Antibody designs against a Marivirga RelE/ParE family toxin

The target is a type II toxin-antitoxin system RelE/ParE family toxin from Marivirga.

Target sequence: MEVVITEPAEKSLKNIYCRFEADIAIKFTNKILDRADTLQTFSNRGRLVDELQSLQQEHRYIIERNYKIIAKQKNAKVYVTDVFDMNNDPGKIKINHQS

Starting antibody Fv, with heavy and light chains each numbered sequentially: VH: QVQLVQSGAEVKKPGSSVKVSCKASGGTLKYVPISWVRQAPGQGLEWMGWIRLFFGLINYAQKFQGRVIITADESSNTAYMELNSLKSEDTAVYYCAKVLTPYIGGNPRYDILGFDIWGQGTMVTVSS VL: DIVLTQTPLSLPVSLGDQASISCRSSQSLLDDDGDNWLHWYLQKPGQSPKLLIYKASNRDSGVPDRFSGSGSGTDFTLKISRVEAEDLGVYFCSQSLSASSITFGAGTKLELK

Structure prediction before any mutation:
Amino acid sequence: MEVVITEPAEKSLKNIYCRFEADIAIKFTNKILDRADTLQTFSNRGRLVDELQSLQQEHRYIIERNYKIIAKQKNAKVYVTDVFDMNNDPGKIKINHQS
Amino acid sequence: QVQLVQSGAEVKKPGSSVKVSCKASGGTLKYVPISWVRQAPGQGLEWMGWIRLFFGLINYAQKFQGRVIITADESSNTAYMELNSLKSEDTAVYYCAKVLTPYIGGNPRYDILGFDIWGQGTMVTVSS
Amino acid sequence: DIVLTQTPLSLPVSLGDQASISCRSSQSLLDDDGDNWLHWYLQKPGQSPKLLIYKASNRDSGVPDRFSGSGSGTDFTLKISRVEAEDLGVYFCSQSLSASSITFGAGTKLELK
Repeated sequence: MEVVITEPAEKSLKNIYCRFEADIAIKFTNKILDRADTLQTFSNRGRLVDELQSLQQEHRYIIERNYKIIAKQKNAKVYVTDVFDMNNDPGKIKINHQS
Repeated sequence: QVQLVQSGAEVKKPGSSVKVSCKASGGTLKYVPISWVRQAPGQGLEWMGWIRLFFGLINYAQKFQGRVIITADESSNTAYMELNSLKSEDTAVYYCAKVLTPYIGGNPRYDILGFDIWGQGTMVTVSS
Repeated sequence: DIVLTQTPLSLPVSLGDQASISCRSSQSLLDDDGDNWLHWYLQKPGQSPKLLIYKASNRDSGVPDRFSGSGSGTDFTLKISRVEAEDLGVYFCSQSLSASSITFGAGTKLELK
């Protein structure tokens, strides 16, 4: 199943990249993407995201280091909708998914 | 397929500056790091720095820190390298090069896997 | 800076010969994930460099299978199983273990006897 990084998730990756020294940022960003790519095979992996249950889209998350990789399935694809720093206020997860 | 076309040869006096352009076609520079590498006549390759336009990030080789300015313009799909306070030892061919960008699941990786696409080179001659 | 030492600096060959070029690094290029961050380029006279091998052993797209890379840590080898006229030129190794410090070997000139 194809894994698609959405524009909000790209913005999160850019923010991660800008917070760290270049070598560290590259390694973190690639490890996050490698972890997300496991969803190609295990597309239902992870726990439901409590903050997004009201959307009824079954967003799930998996963890890489201190980041939640938030994704949902749609049309035979896995969409990564956010890469969330667990040190931030969890309420921001819901804000990041509002249109 | 990406192609990189550089600006033409330049002759400069010591103490002046040069700005070399590198225009991409067949793809966007937004997601792909562009590196600058020079080669003095009869000598090897020397990395100068790179830009990752998507992140707005630039790294300079320590040797060139303070003398080189690397920029890019997304709207024109063009990268630039400016070298200041030129000396005769700056006489070289200057290359721009695209970092090899593997795609997994349709998404790029940001590893530095070498430089797979090179511009044609720009000869910069510094002489009195 | 990581220093890359290539041997030999000049390698005279006849067409059809096997050729072997060595690159030695002052520090290990093996990362925690088991990848070796060493790459090989060919520069033909009057041309830009061309990537041949990335991460020690992976051929770039369109590179003939007579080119192979091997090695790990500090010692790396590029082999050409049967040298053709189009293979003549200068071969460089390069390392990218750190995104802020990319270095090249001095080159090995592959030339006809």

All structures and outcomes here are computed, and none has been checked by experiment.

1. Problem: Which binds more strongly, the starting antibody or a design with heavy Phe55Trp, light Asp31Gly and light Asp33Asn? Solution: The starting antibody is predicted to, and remains the running best. Its heavy Phe55, in CDR-H2, rests against the target's Lys14 and Tyr17. In CDR-L1, light Asp31 grazes target Lys27 and light Asp33 forms a salt bridge with target Lys31. The variant cannot be placed reliably on the target. A bulkier ring and the loss of negative charge beside those lysines are both plausible causes.

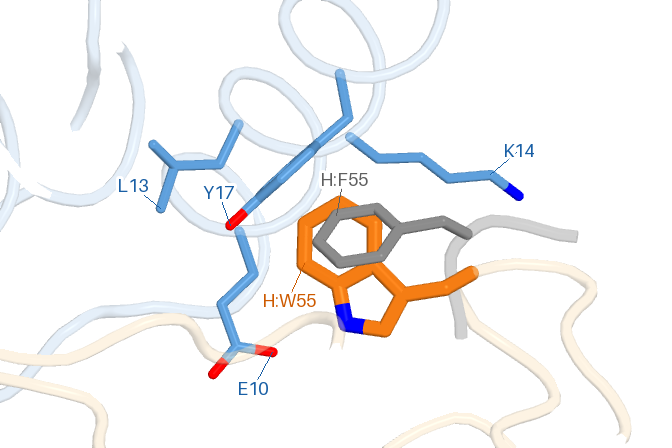
Heavy Phe55Trp beside target Glu10, Leu13, Lys14 and Tyr17, with the old side chain gray, the new one orange and target residues blue. Here and below, any dashes link polar atoms that lie close in one sampled model; the discussion ignores those that don't recur across predictions.

2. Problem: What happens to binding if we go with heavy Arg109Gln and Asp111Phe? Solution: Predicted binding weakens, so neither is kept. In CDR-H3, Arg109 lies along the target's Asn30 and Leu33, hydrogen bonds to the Leu33 backbone and forms salt bridges with Asp34 and Asp37. Heavy Asp111 hydrogen bonds to target Asn30. Glutamine lacks the charge and phenylalanine the polar group for these roles, which may be why no dependable complex emerges.

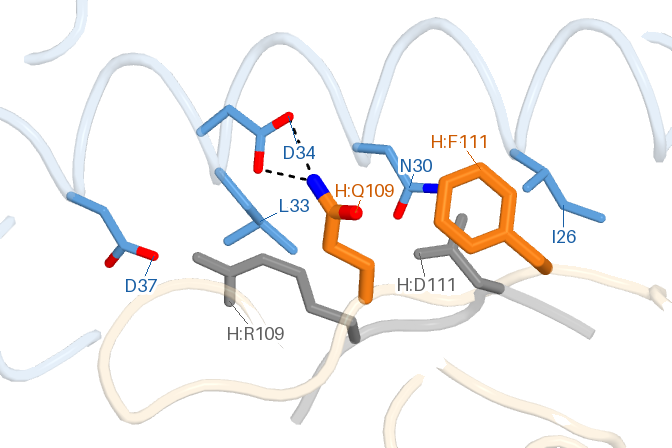
Heavy Arg109Gln and Asp111Phe with target Ile26, Asn30, Leu33, Asp34 and Asp37.

3. Problem: Does a design with heavy Pro33Phe and Phe55Leu gain or lose affinity? Solution: It gains predicted affinity and becomes the running best. Position 33, in CDR-H1, makes no lasting target contact either way. Leu55 gives up the target's Tyr17 but nestles against Glu10, Lys11 and Lys14, adding a backbone hydrogen bond to Lys14. Heavy Arg52 trades its hydrogen bond to target Tyr17 for a salt bridge with Glu10, and light Ser100 gains a hydrogen bond to target Asp23. The smaller leucine may let CDR-H2 settle better, though Phe33 could contribute indirectly.

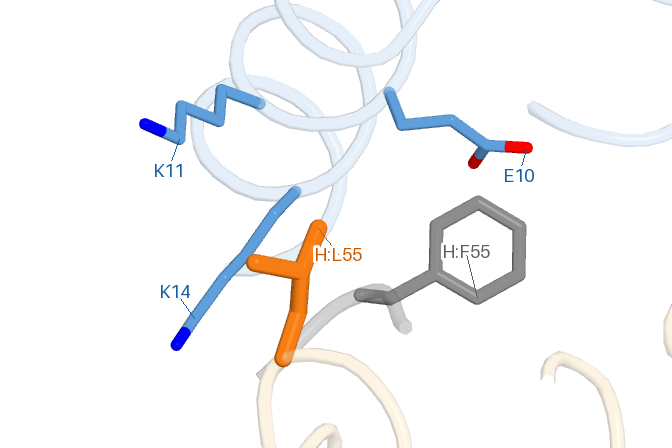
Heavy Phe55Leu near target Glu10, Lys11 and Lys14, with the old binder laid onto the new pose.

4. Problem: Would heavy Leu55Thr, Leu57Gly and Gly105Ala be worth keeping? Solution: No, predicted binding declines steeply. In the running best, both leucines lean on the target's Lys14, with Leu57 also covering Tyr17, while Gly105 in CDR-H3 skims target Glu2, Val3 and Gln40. The variant has no trustworthy binding position. Stripping nonpolar surface from CDR-H2 is a likely cost, but the added methyl at 105 could also matter.

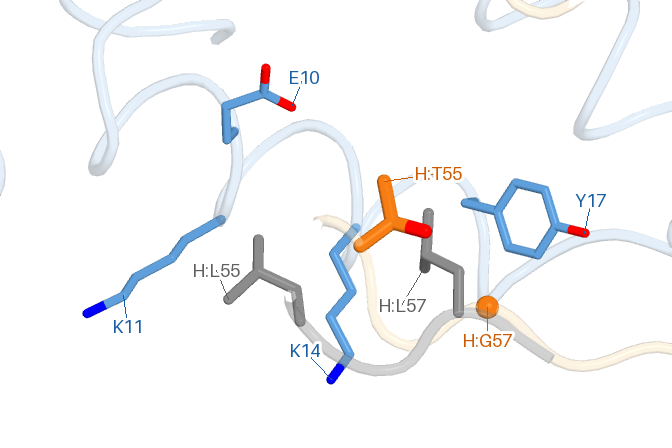
Heavy Leu55Thr and Leu57Gly on the earlier design's pose, with target Glu10, Lys11, Lys14 and Tyr17.

5. Problem: Do heavy Asn59Ala and light Ala99Asn tighten or loosen the modelled complex? Solution: They loosen it greatly and are dropped. Heavy Asn59, in CDR-H2, only brushes the target's Tyr17, Ala22 and Ile26, and light Ala99, in CDR-L3, sits lightly by Asp23 and Ile26. Such faint contacts do not explain why the variant's placement becomes uncertain.

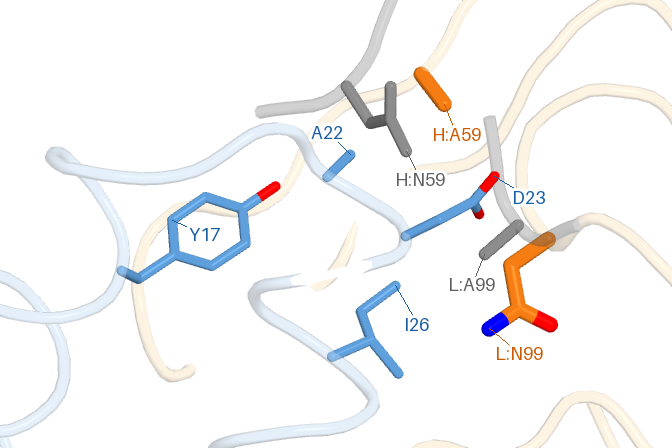
Light Ala99Asn and heavy Asn59Ala with target Tyr17, Ala22, Asp23 and Ile26.

6. Problem: Do heavy Ile104Val and Tyr110Phe strengthen the antibody's hold? Solution: No, predicted binding stays roughly level, and the running best stands. The shorter Val104 nearly loses touch with the target's Asp37. Phe110 keeps the tyrosine's contacts with target Tyr17, Ile26 and Thr29 and its backbone hydrogen bond to Asn30, suggesting that the hydroxyl is dispensable. Elsewhere, heavy Leu55 reaches target Leu13, while heavy Arg52 loses its salt bridge.

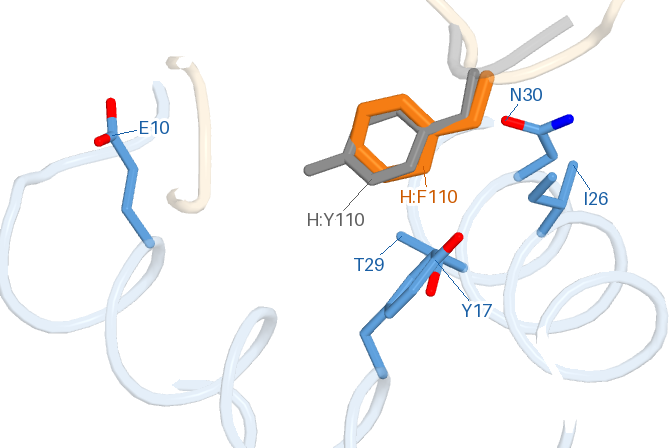
Heavy Tyr110Phe with target Glu10, Tyr17, Ile26, Thr29 and Asn30.

7. Problem: How does a design with heavy Asp111Asn and light Asp35Phe rank against the running best? Solution: It appears stronger in the prediction, and both replacements carry forward. Asn111 preserves the hydrogen bond to the target's Asn30, while light position 35, in CDR-L1, has no persistent target contact before or after. Heavy Asn59 gains a hydrogen bond to target Tyr17, and heavy Tyr110 now meets Leu33. Shedding negative charge may help near this acidic surface, but neither replacement is tested alone.

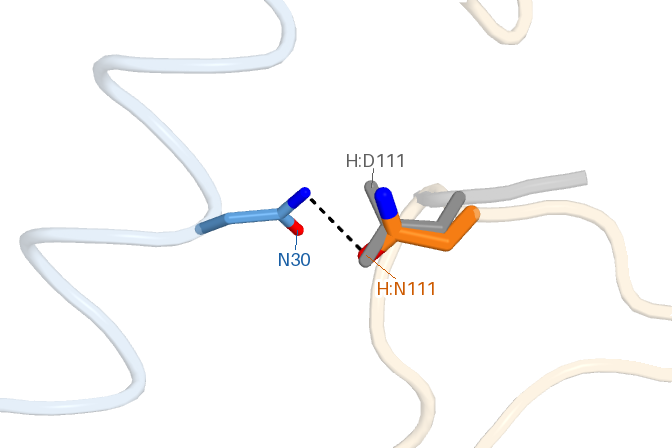
Heavy Asp111Asn beside target Asn30.

8. Problem: How does binding respond to heavy Ile104Val, Asn107Trp and Asn111Trp? Solution: It is predicted to weaken sharply, so all are discarded. In the running best, Ile104 touches the target's Asp37, Asn107 hydrogen bonds to the Val3 backbone and rests on Ile5, and Asn111 bonds to Asn30. The variant finds no convincing pose. Val104 was tolerated in design 6, so suspicion falls on the tryptophans, which put large rings where small amides made hydrogen bonds.

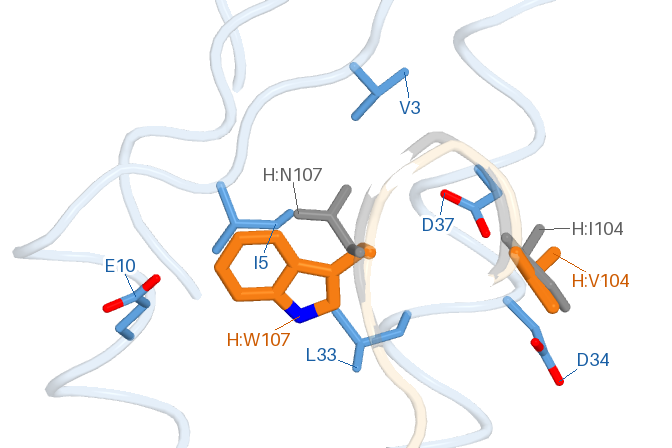
Heavy Asn107Trp and Ile104Val with target Val3, Ile5, Glu10, Leu33, Asp34 and Asp37.

9. Problem: Is affinity gained or lost with heavy Leu57Lys and light Ser100Ala? Solution: Much of the predicted affinity is lost, and the running best is unchanged. Heavy Leu57 lies against the target's Lys14 and Tyr17, where a lysine could meet charge repulsion. Light Ser100, in CDR-L3, touches target Ala22 and hydrogen bonds to Asp23 through chemistry that alanine's side chain lacks. With no reliable pose, either explanation remains possible.

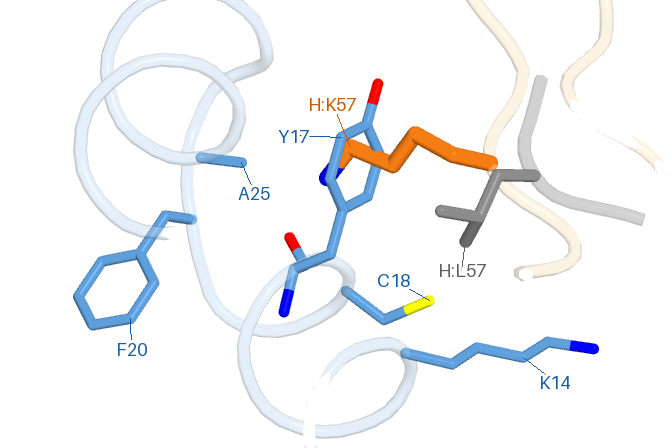
Heavy Leu57Lys on the earlier design's pose, with target Lys14, Tyr17, Cys18, Phe20 and Ala25.

10. Problem: If heavy Ile104His and Arg109Asn were adopted, would they earn their place? Solution: No, modelled binding falls a long way. His104 only grazes the target's Asp37, where isoleucine sat snugly. Asn109 retains just a glancing contact with target Asn30, losing the arginine's hold on Leu33, Asp34 and Asp37. The antibody shifts, and new contacts, including a salt bridge from heavy Lys30 to target Glu10, apparently cannot compensate. As in design 2, the acidic patch seems to need a long, positive partner.

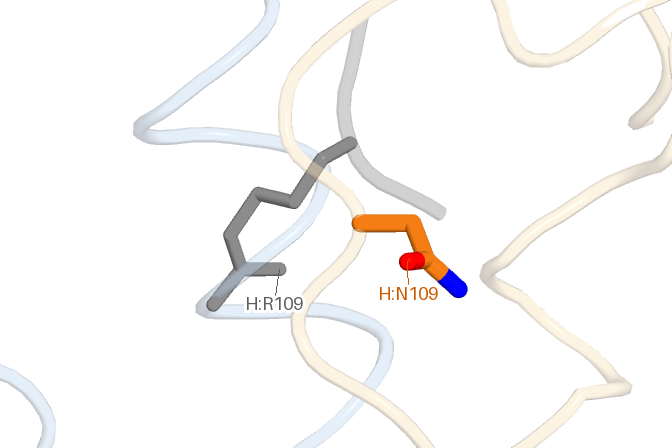
Heavy Arg109Asn with the old binder laid onto the new pose, and no target residue close enough to draw.

11. Problem: Is the modelled complex tighter or looser with heavy Gly105Trp and light Ala99Met? Solution: Far looser, so neither stays. Heavy Gly105 passes close to the target's Val3, Asp37 and Gln40, and light Ala99 just reaches Ile26. Both replacements add bulk, and the variant cannot be positioned with confidence. These lightly touching sites may have little room to spare.

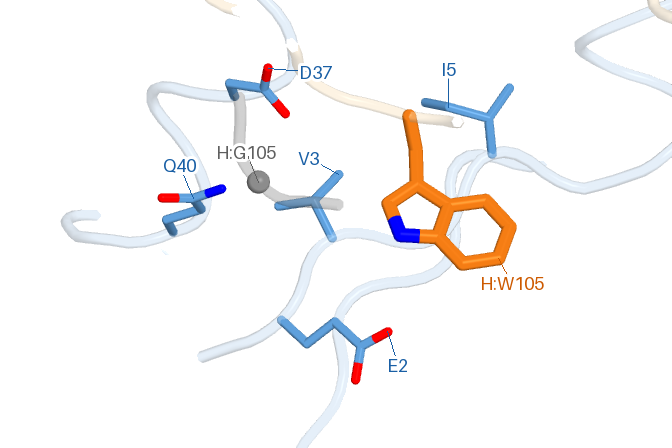
Heavy Gly105Trp on the earlier design's pose, with target Glu2, Val3, Ile5, Asp37 and Gln40.

12. Problem: Do heavy Arg52Lys and light Ser100Gly give a firmer grip? Solution: No, the predicted grip is much weaker, and both are set aside. Heavy Arg52, in CDR-H2, pairs with the target's Glu10, and lysine keeps that charge with a shorter reach. Glycine removes the light Ser100 side chain from beside target Ala22 and Asp23. No credible pose results, and the lost serine is a suspect shared with design 9.

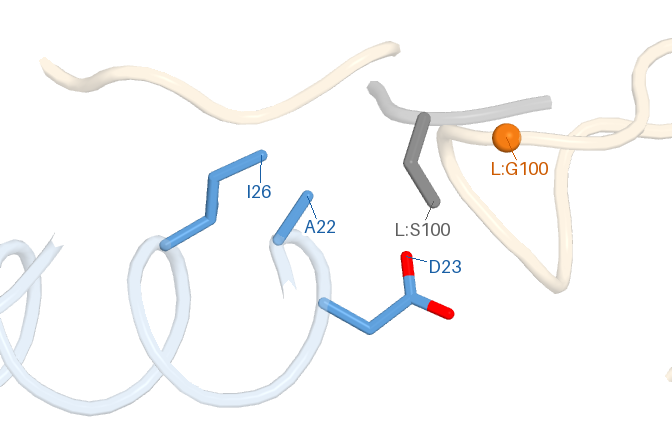
Light Ser100Gly with target Ala22, Asp23 and Ile26.

13. Problem: Which binds more strongly, the running best or a design with heavy Val32Tyr and Asn107Gln? Solution: The running best, by a wide predicted margin. Val32, in CDR-H1, has no regular target contact, while Asn107 bonds to the backbone of the target's Val3 and touches Ile5. The variant's placement is unresolved. Glutamine's extra length may misalign the amide against that strand, or tyrosine may disturb its own loop.

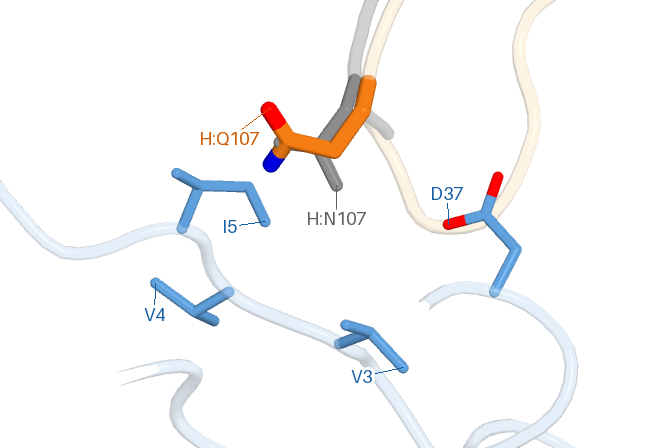
Heavy Asn107Gln with target Val3, Val4, Ile5 and Asp37.

14. Problem: What do heavy Asn59Phe and light Ser100Ala do to binding? Solution: They weaken it greatly in the prediction and are not retained. Neither new side chain can supply the old hydrogen bond, from heavy Asn59 to the target's Tyr17 or from light Ser100 to Asp23, and no firm pose is found. Every design lacking Ser100 so far fares poorly, though always with another replacement alongside.

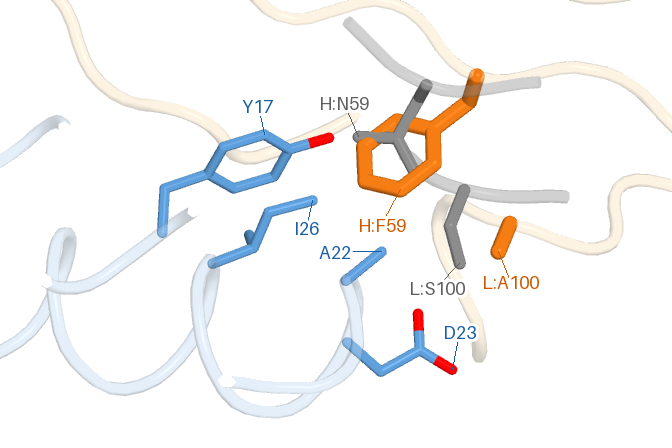
Heavy Asn59Phe and light Ser100Ala with target Tyr17, Ala22, Asp23 and Ile26.

15. Problem: Does affinity rise or fall with heavy Leu55Gln and Arg109Pro? Solution: Predicted affinity falls heavily, leaving the running best in place. Glutamine puts a polar tip where Leu55 nestles against the target's Glu10 and Lys14. Proline cannot reproduce the salt bridges from Arg109 to target Asp34 and Asp37, and it constrains the CDR-H3 backbone. Either change could account for the lack of a well-defined complex.

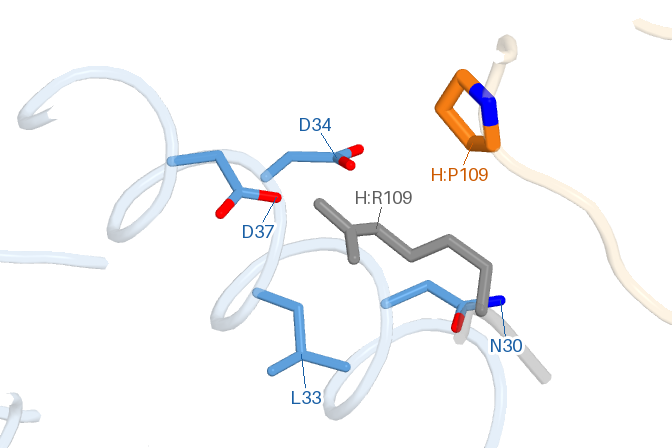
Heavy Arg109Pro on the earlier design's pose, with target Asn30, Leu33, Asp34 and Asp37.

16. Problem: Are heavy Lys30Arg, Arg52Leu and Tyr110Phe worth adopting? Solution: Yes, predicted binding improves greatly, making this the running best. In CDR-H1, Lys30 had no stable target contact, whereas Arg30 forms salt bridges with the target's Glu7 and Glu10. Leu52 gives up the arginine's link to Glu10, and Phe110 preserves the contacts with target Thr29, Asn30 and Leu33. The antibody shifts: heavy Tyr31 hydrogen bonds to target Glu10, heavy Phe33 meets Ile26, and heavy Leu55 and Leu57 leave Lys14. Engaging the glutamates from CDR-H1 plausibly drives the gain, though no replacement is isolated.

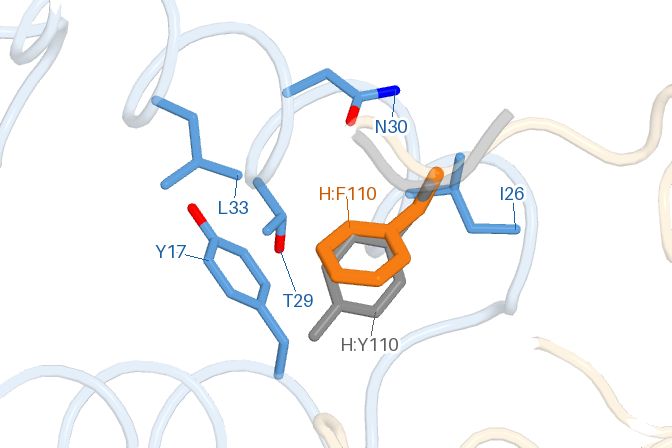
Heavy Tyr110Phe with target Tyr17, Ile26, Thr29, Asn30 and Leu33.

17. Problem: Do heavy Gly105Asp and Asn111Asp tighten or loosen the modelled complex? Solution: They loosen it markedly, and neither is kept. Gly105 makes a backbone hydrogen bond to the target's Gln40, whereas Asp105 brings a negative charge close to Asp37. Asp111 hydrogen bonds to target Asn30, which Asn111 only brushes in the running best, but heavy Tyr31 loses its hold on target Glu10. Repulsion at the acidic patch is a likely cause.

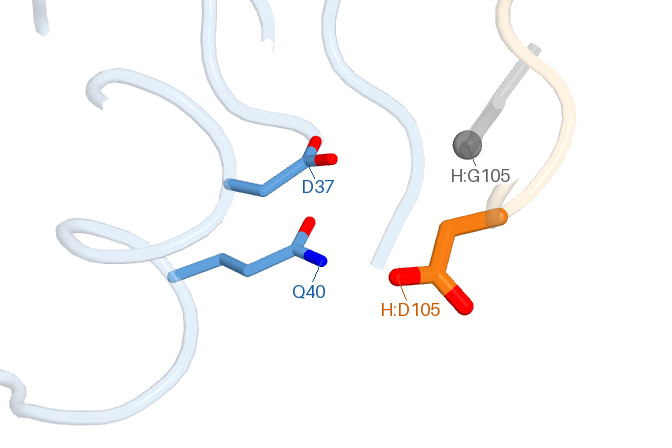
Heavy Gly105Asp beside target Asp37 and Gln40.

Design 16 is the overall best, with a confidently modelled interface and far stronger predicted binding than the start. It carries heavy Lys30Arg, Pro33Phe, Arg52Leu, Phe55Leu, Tyr110Phe and Asp111Asn, plus light Asp35Phe.

Its sequence: VH: QVQLVQSGAEVKKPGSSVKVSCKASGGTLRYVFISWVRQAPGQGLEWMGWILLFLGLINYAQKFQGRVIITADESSNTAYMELNSLKSEDTAVYYCAKVLTPYIGGNPRFNILGFDIWGQGTMVTVSS VL: DIVLTQTPLSLPVSLGDQASISCRSSQSLLDDDGFNWLHWYLQKPGQSPKLLIYKASNRDSGVPDRFSGSGSGTDFTLKISRVEAEDLGVYFCSQSLSASSITFGAGTKLELK

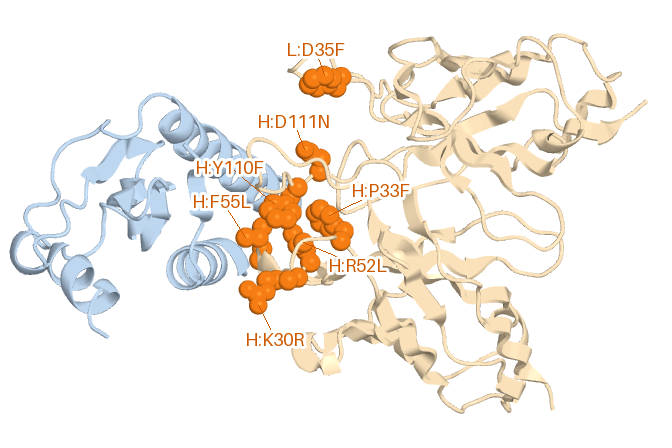
The whole final complex, with the target pale blue, the binder pale orange and side chains that differ from the start as orange spheres.

The predictions favor arginines facing the target's acidic patches: heavy Arg30 at Glu7 and Glu10, supported by heavy Tyr31, and heavy Arg109 at Asp34 and Asp37. Between them, they favor nonpolar side chains against the target's helices. Heavy Phe54 and Leu55 cover Leu13, Leu57 meets Cys18, Trp50 meets Ala22, Phe33 meets Ile26, and Phe110 covers Thr29 and Leu33.

At the edges, the predictions favor small residues that make hydrogen bonds: heavy Asn107 to the target's Val3 backbone, the heavy Gly105 backbone to Gln40, and light Ser98 and the light Ala99 backbone to Asp23. They argue against removing heavy Arg109 or light Ser100, making heavy 55 or 57 polar, enlarging heavy 105, heavy 107 or light 99, and placing negative charge near target Asp37. Since every design combines replacements, each single-position preference remains an inference.